# Reading a binder's interface with a protein phosphatase

The target is a protein phosphatase from Bacteroidota, possibly one domain of a larger protein. Its binding site combines helices and loops near the end of the chain, and a 94-residue minibinder meets it with two helices.

Target sequence: MKTMVLPFPRSYWVIPGKLLAGHIPTGENMEASEKKIKNLIECGIRTFINLQGKDEVNFEGVPFLNYQAILKKFEKEYKIKLSFNRLSIPDFGITSTKNMKKILDTIDKSIGQGKPVYVHCWGGIGRTGTVVSCFLLRHGMANHDNVFKMIEYLRRSDPENHRLSPETPEQFEFVKNWKE

Starting binder: SLSIAIEYLVFAFRKLLKFVEDAIENGEPLSEKDEERIQEKFKMAYDYVKKKKGSDITLKELVDIAKKELGIDDDSEAFKILLKILEKGIEKDQ

Predicted structure:
């Protein structure tokens, strides 16, 4: 029951209570960012996987807020342990098979330790959709013929569900060729 | 491969058609920005198919492929609107 609640509209459960995907969990200011992170923690999230590059910038050349300080604040406030993992994929791009396996292994390990995962990029669509697609294939939750329809279903309540996920032809092709 | 590019085209076309269908259902006309986004997303699919095919392909050929693969047998209001938007995008690209 708790696992069906979304921390914010731009997110979706891949596995209720275990794996959540979405956009960067920050907002226009510190207060908004803290609220989004708090909502994630209240939904049960304990592990954050950031697919963005360390030096990634928005369209205006401005770096994204490093929310790790907020995580540290909430660790103290809630007396809990939170994990942050930067496992970058180039914006609008793909990654190596080895790096994707590492991302999926990190998700699986965290879930197996009872630590629900939030995986995100900037928009929660292209890179995130690529990772979620490969995750679904790895676990037999979808196959190469229906994986993108499964992503569409999972994203059905996302206000941006009209956007392609995965977003680019290269990301789509990566998923279609994914095998382990 | 060309078959994967065609699958991407069908995927993109279905999403764009759904977007137009939803706009009609909600009684909300598409903005100029919405139309530009539709054109940009279709162009990505168009360019991808063209690249894998290695030769020119017409808008009509691409739309016919998508229509066939999606089982579209009637030209809905949404389909007609989408096609008009895509035709405008091709004209701007020329």
């Amino acid at each position: 029951m708790k696992t069906m609640v979304l921390p914010f509209p731009r997110s979706y459960w891949v596995i209720p209570g275990k794996l959540l995907a979405g956009h960067i969990p920050t907002g226009e200011n510190m207060e908004a960012s803290e609220k989004k992170i708090k909502n994630l923690i209240e939904c049960g999230i304990r592990t954050f996987i950031n697919l963005q590059g360390k030096d990634e910038v928005n369209f205006e050349g401005v770096p994204f807020l490093n929310y790790q300080a907020i995580l540290k604040k909430f660790e103290k406030e809630y007396k809990i342990k939170l994990s942050f993992n930067r496992l970058s994929i180039p914006d609008f791009g793909i990654t190596s098979t080895k790096n994707m396996k590492k991302i999926l292994d990190t998700i699986d390990k965290s879930i197996g330790q009872g630590k629900p995962v939030y995986v995100h990029c900037w928009g929660g669509i292209g890179r995130t959709g690529t990772v979620v697609s490969c995750f679904l294939l790895r676990h037999g939750m979808a196959n190469h013929d229906n994986v993108f329809k499964m992503i569409e279903y999972l994203r059905r309540s996302d206000p941006e569900n009209h956007r392609l996920s995965p977003e680019t032809p290269e990301q789509f092709e990566f998923v279609k060729n994914w095998k382990e | 491969s060309l078959s994967i590019a065609i699958e991407y085209l069908v995927f993109a076309f279905r999403k764009l058609l759904k977007f137009v269908e939803d706009a009609i259902e909600n009684g909300e006309p598409l903005s100029e920005k919405d139309e530009e986004r539709i054109q940009e997303k279709f162009k990505m699919a168009y360019d991808y198919v063209k690249k894998k095919k290695g030769s020119d392909i017409t808008l009509k050929e691409l739309v016919d492929i998508a229509k066939k693969e999606l089982g579209i047998d009637d030209d809905s209001e949404a389909f007609k609107i989408l096609l008009k938007i895509l035709e405008k995008g091709i004209e701007k690209d020329q």

All structures and outcomes here are model predictions, untested by experiment. Each variant is compared with the reference, the best design so far. Mutated residues always belong to the binder, and the partners they touch belong to the target.

## The target's helical patch around Phe172 and Glu173

In the binder's first helix, Glu7 rests on the target's Phe172 and forms a salt bridge with Lys176, while Arg37 in the second grazes His162. Do Glu7 to Lys and Arg37 to Lys weaken or strengthen the predicted grip? They weaken it greatly, leaving no reliable pose. A positive charge facing Lys176 is the likely problem, though the mutations are not separated.

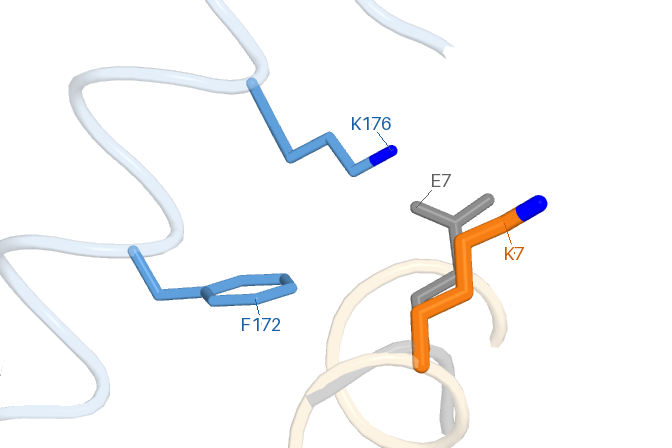
Glu7 to Lys beside Phe172 and Lys176, with the old side chain gray, the new one orange and target residues blue. Dashes in these pictures mark polar contacts in a single prediction; only those that persist from model to model count as bonds in the text.

Tyr48, in the second helix, packs against Pro169 and Glu173 and hydrogen-bonds to the latter. True or false: the Tyr48 to Phe variant is predicted to bind less tightly? False; predicted binding is tighter, and this becomes the reference. Phe keeps both packing contacts without the hydrogen bond, suggesting that the ring matters more than its hydroxyl.

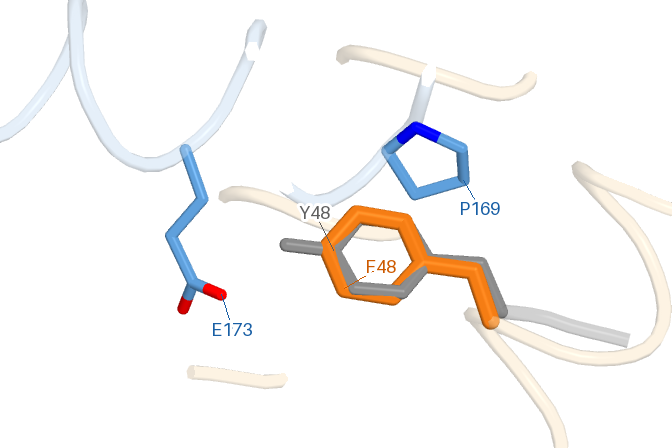
Tyr48 to Phe beside Pro169 and Glu173.

Glu7 pairs with the target's Lys176, and Lys41, in the second helix, with Glu167. Do Glu7 to Ile and Lys41 to Ala help, hurt or leave predicted binding unchanged? They hurt badly, and no dependable pose emerges. Removing two salt bridges at once may be too costly.

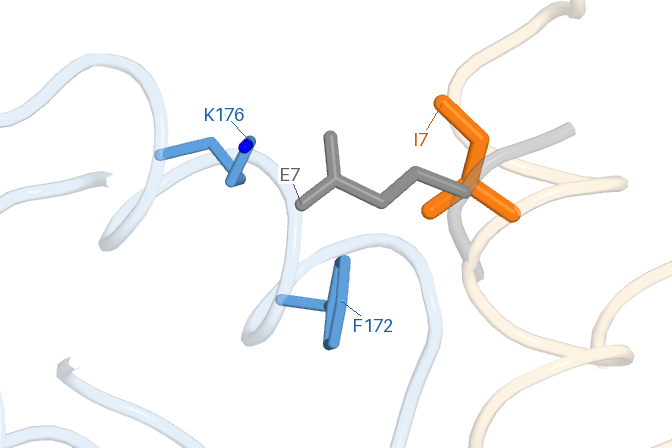
Glu7 to Ile beside Phe172 and Lys176.

Lys52, in the second helix, forms a salt bridge with Glu173. Does Lys52 to Ile loosen or tighten the modelled grip? It loosens it. Ile finds no lasting partner, and although the binder's Ala12 now packs against Leu164, that apparently cannot replace the charge pair.

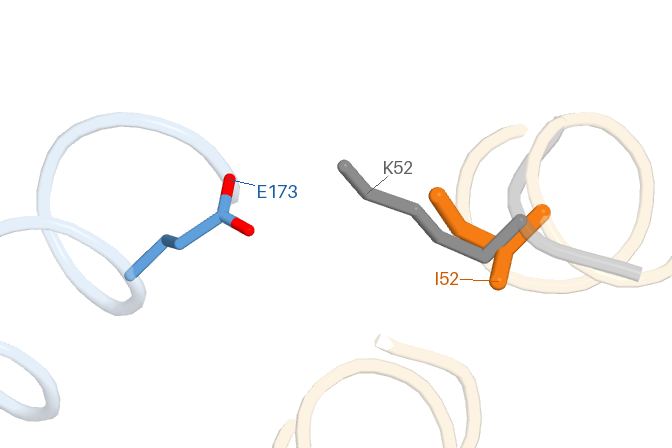
Lys52 to Ile beside Glu173.

In the first helix, Ile4 lies against Phe172 and Lys176, and Ala12 brushes Leu164. Is it true that Ile4 to Gln with Ala12 to Lys lowers predicted affinity? Yes, sharply, and the binder cannot be placed with confidence. Both mutations put polar groups near hydrophobic target residues, so either could be responsible.

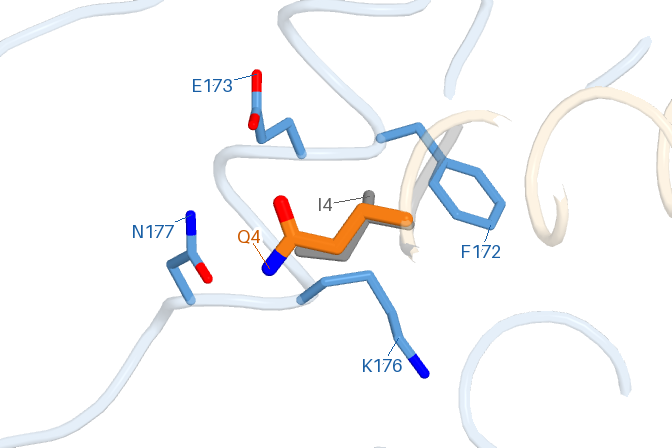
Ile4 to Gln, overlaid on the earlier design's pose, near Phe172, Glu173 and Lys176.

Glu7 and Lys52 form salt bridges with the target's Lys176 and Glu173, respectively. How would you rate Glu7 to Ser with Lys52 to Arg: helpful, harmful or neutral? Harmful, in the prediction. Arg preserves its bridge and Ser still touches Phe172, so the lost pairing with Lys176 is the likelier cause.

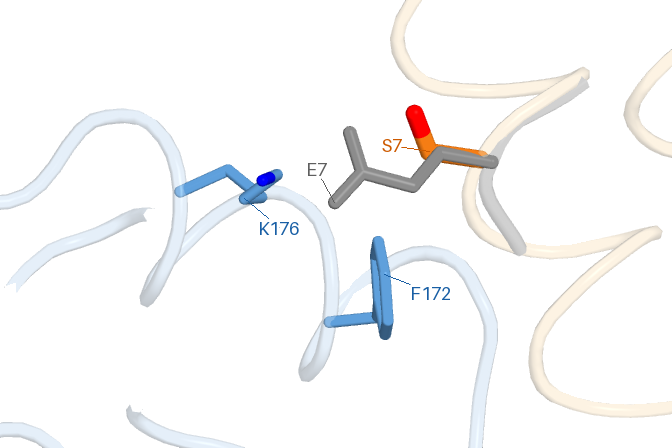
Glu7 to Ser beside Phe172 and Lys176.

## The target's His162 loop and the neighboring helices

Lys15, in the first helix, pairs with Glu152, hydrogen-bonds to the Asn161 backbone and packs against His162 and Leu164. Lys41 pairs with Glu167. Do Lys15 to Gly and Lys41 to Arg weaken or strengthen the expected grip? They strengthen it, and both enter the reference. Gly only grazes His162, and the binder's Met44 loses contact with Thr168, but Arg41 hydrogen-bonds to His162, including its backbone, and lies against Arg163. Arginine's reach and extra hydrogen-bond donors may suit this loop, though neither mutation is tried alone.

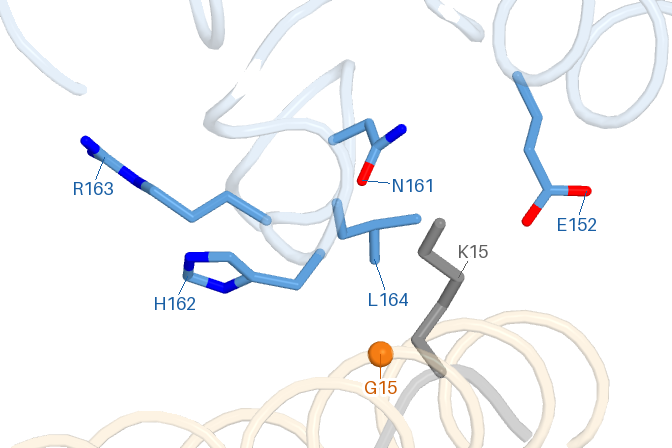
Lys15 to Gly near Glu152, Asn161, His162 and Leu164.

Glu7 contacts the target's Phe172 and Lys176, while Phe48 covers Pro169 and Glu173. True or false: Glu7 to Ser with Phe48 to Leu reduces predicted affinity? True, and by a wide margin, with no trustworthy pose. An earlier Ser7 variant keeps its pose, so losing the ring may add to the damage, although the backgrounds differ.

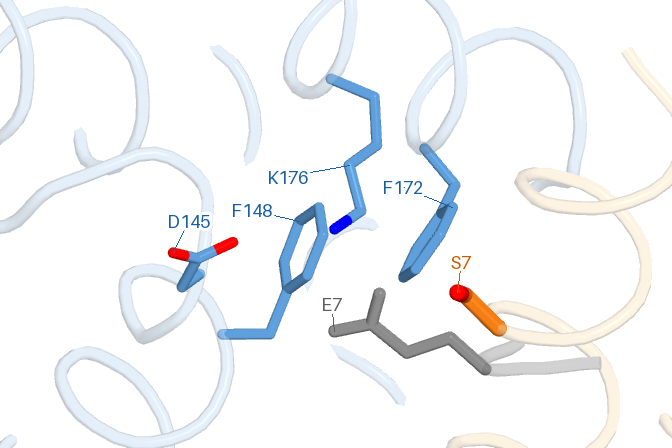
Glu7 to Ser near Phe148, Phe172 and Lys176.

Along the first helix, Lys18 brushes Asn161 and Phe19 packs against His162. Do Lys18 to Phe and Phe19 to Leu help, hurt or make no difference? They hurt predicted binding. Phe18 merely skims Glu152, Asn161 and His162, while Leu19 keeps the His162 contact. The binder's Arg41 loses its backbone hydrogen bond and sits near the like-charged Arg163, and Phe48 slips off Glu173. These shifts may explain the decline.

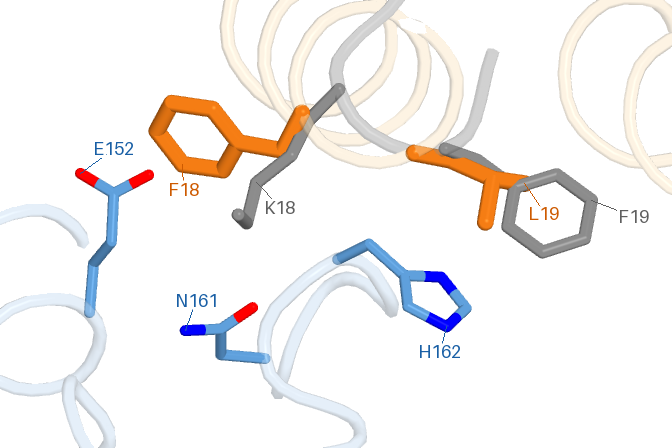
Lys18 to Phe and Phe19 to Leu near Glu152, Asn161 and His162.

Glu7 still rests on the target's Phe172 and pairs with Lys176. Does Glu7 to Val alone weaken or strengthen the computed grip? It weakens it severely, and no convincing pose remains. This isolates position 7: a small hydrophobic side chain apparently cannot replace the acid, consistent with every other substitution here.

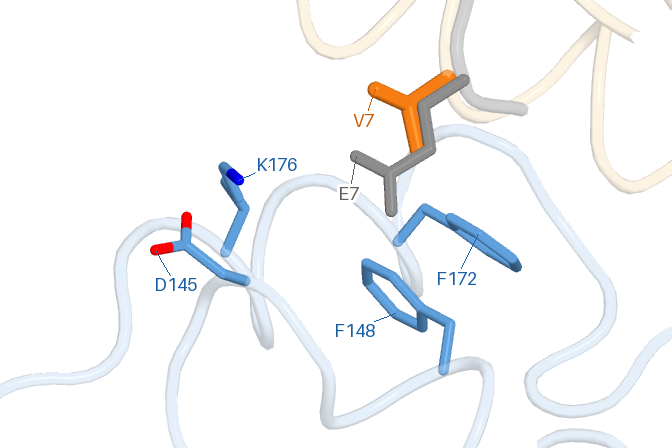
Glu7 to Val near Phe148, Phe172 and Lys176.

Arg41 hydrogen-bonds to His162 and lies against Arg163, while Lys52 pairs with Glu173. Is the variant with Arg41 to Asn and Lys52 to Arg expected to bind less tightly? Yes, much less. Arg52 keeps the salt bridge, but Asn41 makes no stable contact. Packing shifts along the first helix too, with Tyr8 leaving the target's Leu164. Asn is probably too short to reach the loop.

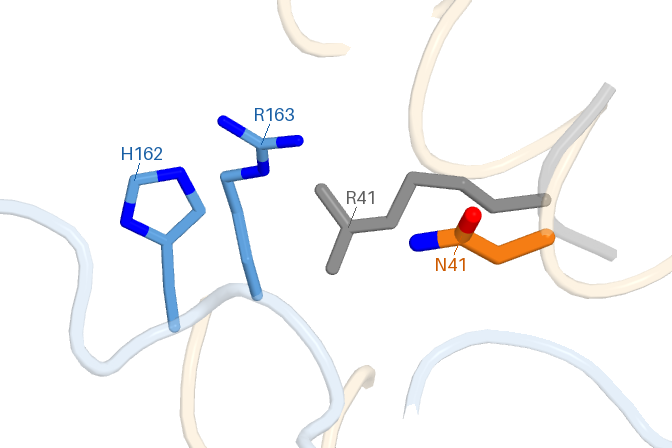
Arg41 to Asn near His162 and Arg163.

In the first helix, Arg14 forms a salt bridge with Glu152, and Asp22 has no steady partner. Are Arg14 to Lys and Asp22 to Glu helpful, harmful or neutral? Helpful, according to the model, and both join the reference. Lys keeps the bridge, and the longer Glu just reaches Asn161 and His162. Such small contact changes do not clearly explain the gain.

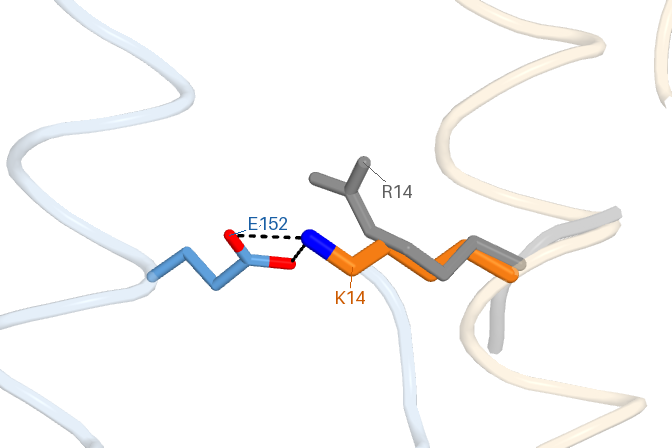
Arg14 to Lys beside Glu152.

## The surface around the target's Leu164

Tyr8, in the first helix, packs against Leu164, Thr168, Pro169 and Phe172 and hydrogen-bonds to the Glu167 backbone. Arg41 holds His162 and Arg163. Do Tyr8 to Ile and Arg41 to His loosen or tighten the predicted grip? They loosen it drastically, leaving the pose uncertain. Ile lacks tyrosine's broad ring and hydroxyl, and His lacks arginine's reach; either loss could matter.

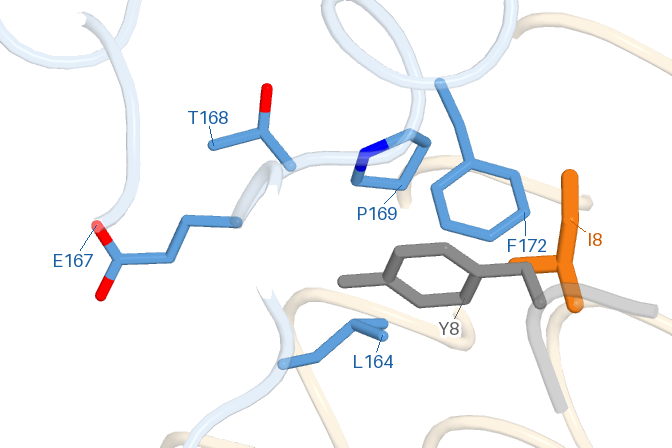
Tyr8 to Ile, overlaid on the earlier design's pose, near Leu164, Glu167, Thr168, Pro169 and Phe172.

Ala12 lightly touches the target's Leu164, while Arg41 engages His162 and Arg163. True or false: Ala12 to Trp with Arg41 to Gly lowers modelled affinity? True; it falls steeply, with no credible pose. Trp may crowd the interface, while Gly removes the side chain that holds the loop.

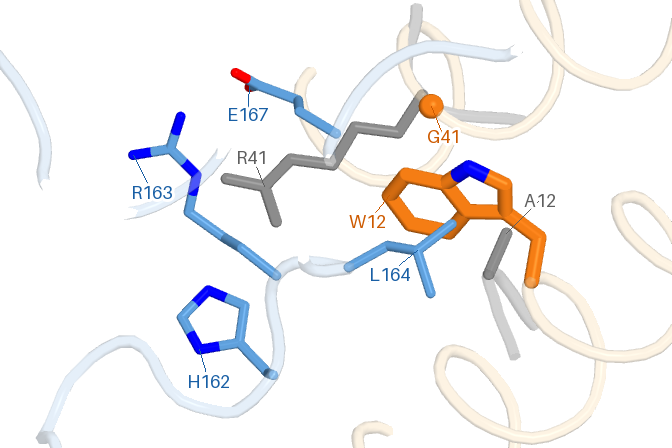
Arg41 to Gly and Ala12 to Trp near His162, Arg163, Leu164 and Glu167.

Phe11, in the first helix, packs against Phe148, Lys149 and Leu164. Does Phe11 to Tyr help, hurt or prove neutral? It is about neutral for predicted binding, so the reference keeps Phe. Tyr retains the Phe148 and Leu164 contacts and trades packing on Lys149 for a hydrogen bond to its backbone, apparently an even exchange.

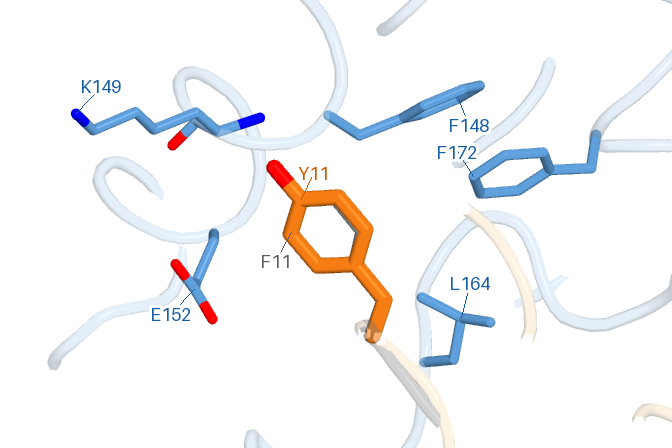
Phe11 to Tyr near Phe148, Lys149 and Leu164.

Ser1, at the binder's tip, grazes Glu173, and Arg41 contacts His162 and Arg163. Do Ser1 to His and Arg41 to Tyr weaken or strengthen the expected grip? They weaken it greatly. His1 still only grazes Glu173. Tyr41 packs against Arg163, Leu164 and Glu167 and hydrogen-bonds to Glu167, but gives up His162. The binder's Tyr8 also leaves Leu164, and Lys14 loses its bridge to Glu152, suggesting that the new ring disturbs the wider fit.

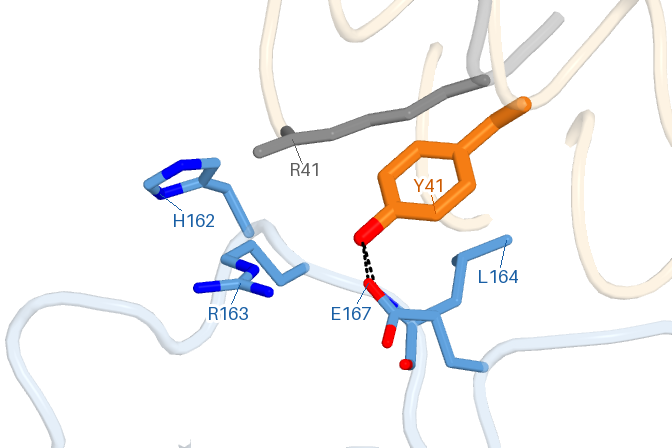
Arg41 to Tyr near His162, Arg163, Leu164 and Glu167.

## The whole interface

The best design carries Arg14 to Lys, Lys15 to Gly, Asp22 to Glu, Lys41 to Arg and Tyr48 to Phe. It is predicted to bind far better than the starting binder, with a confidently modelled interface.

Final binder: SLSIAIEYLVFAFKGLLKFVEEAIENGEPLSEKDEERIQERFKMAYDFVKKKKGSDITLKELVDIAKKELGIDDDSEAFKILLKILEKGIEKDQ

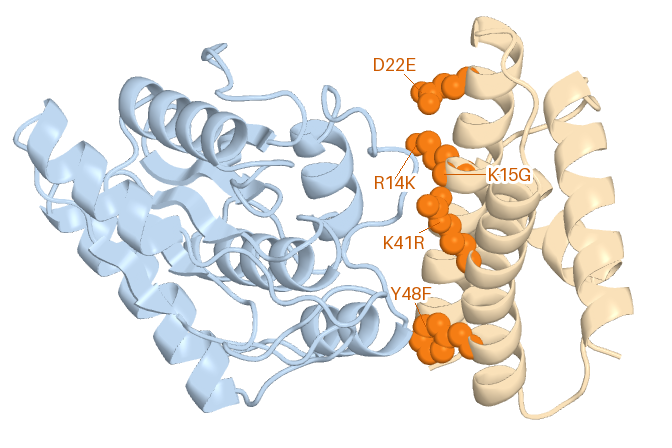
The final complex, with the target pale blue, the binder pale orange and side chains that differ from the start as orange spheres.

The predictions favor a binder with aromatic packing flanked by complementary charges. Tyr8 spans the target's Leu164 to Phe172 surface, Phe or Tyr at position 11 covers Phe148, and Phe48 sits on Pro169 and Glu173. Around them, the target favors Glu7 opposite Lys176 and positive side chains at 14 and 52 opposite Glu152 and Glu173. Arg41 appears best suited to the His162 loop, although it only ever changes alongside another position.

The clearest things to avoid are removing the acid at position 7 or the positive charge at 52. Paired mutations also argue, less directly, against a shorter or aromatic residue at 41, a polar one at 4, a bulky one at 12, and losing the rings at 8, 19 or 48.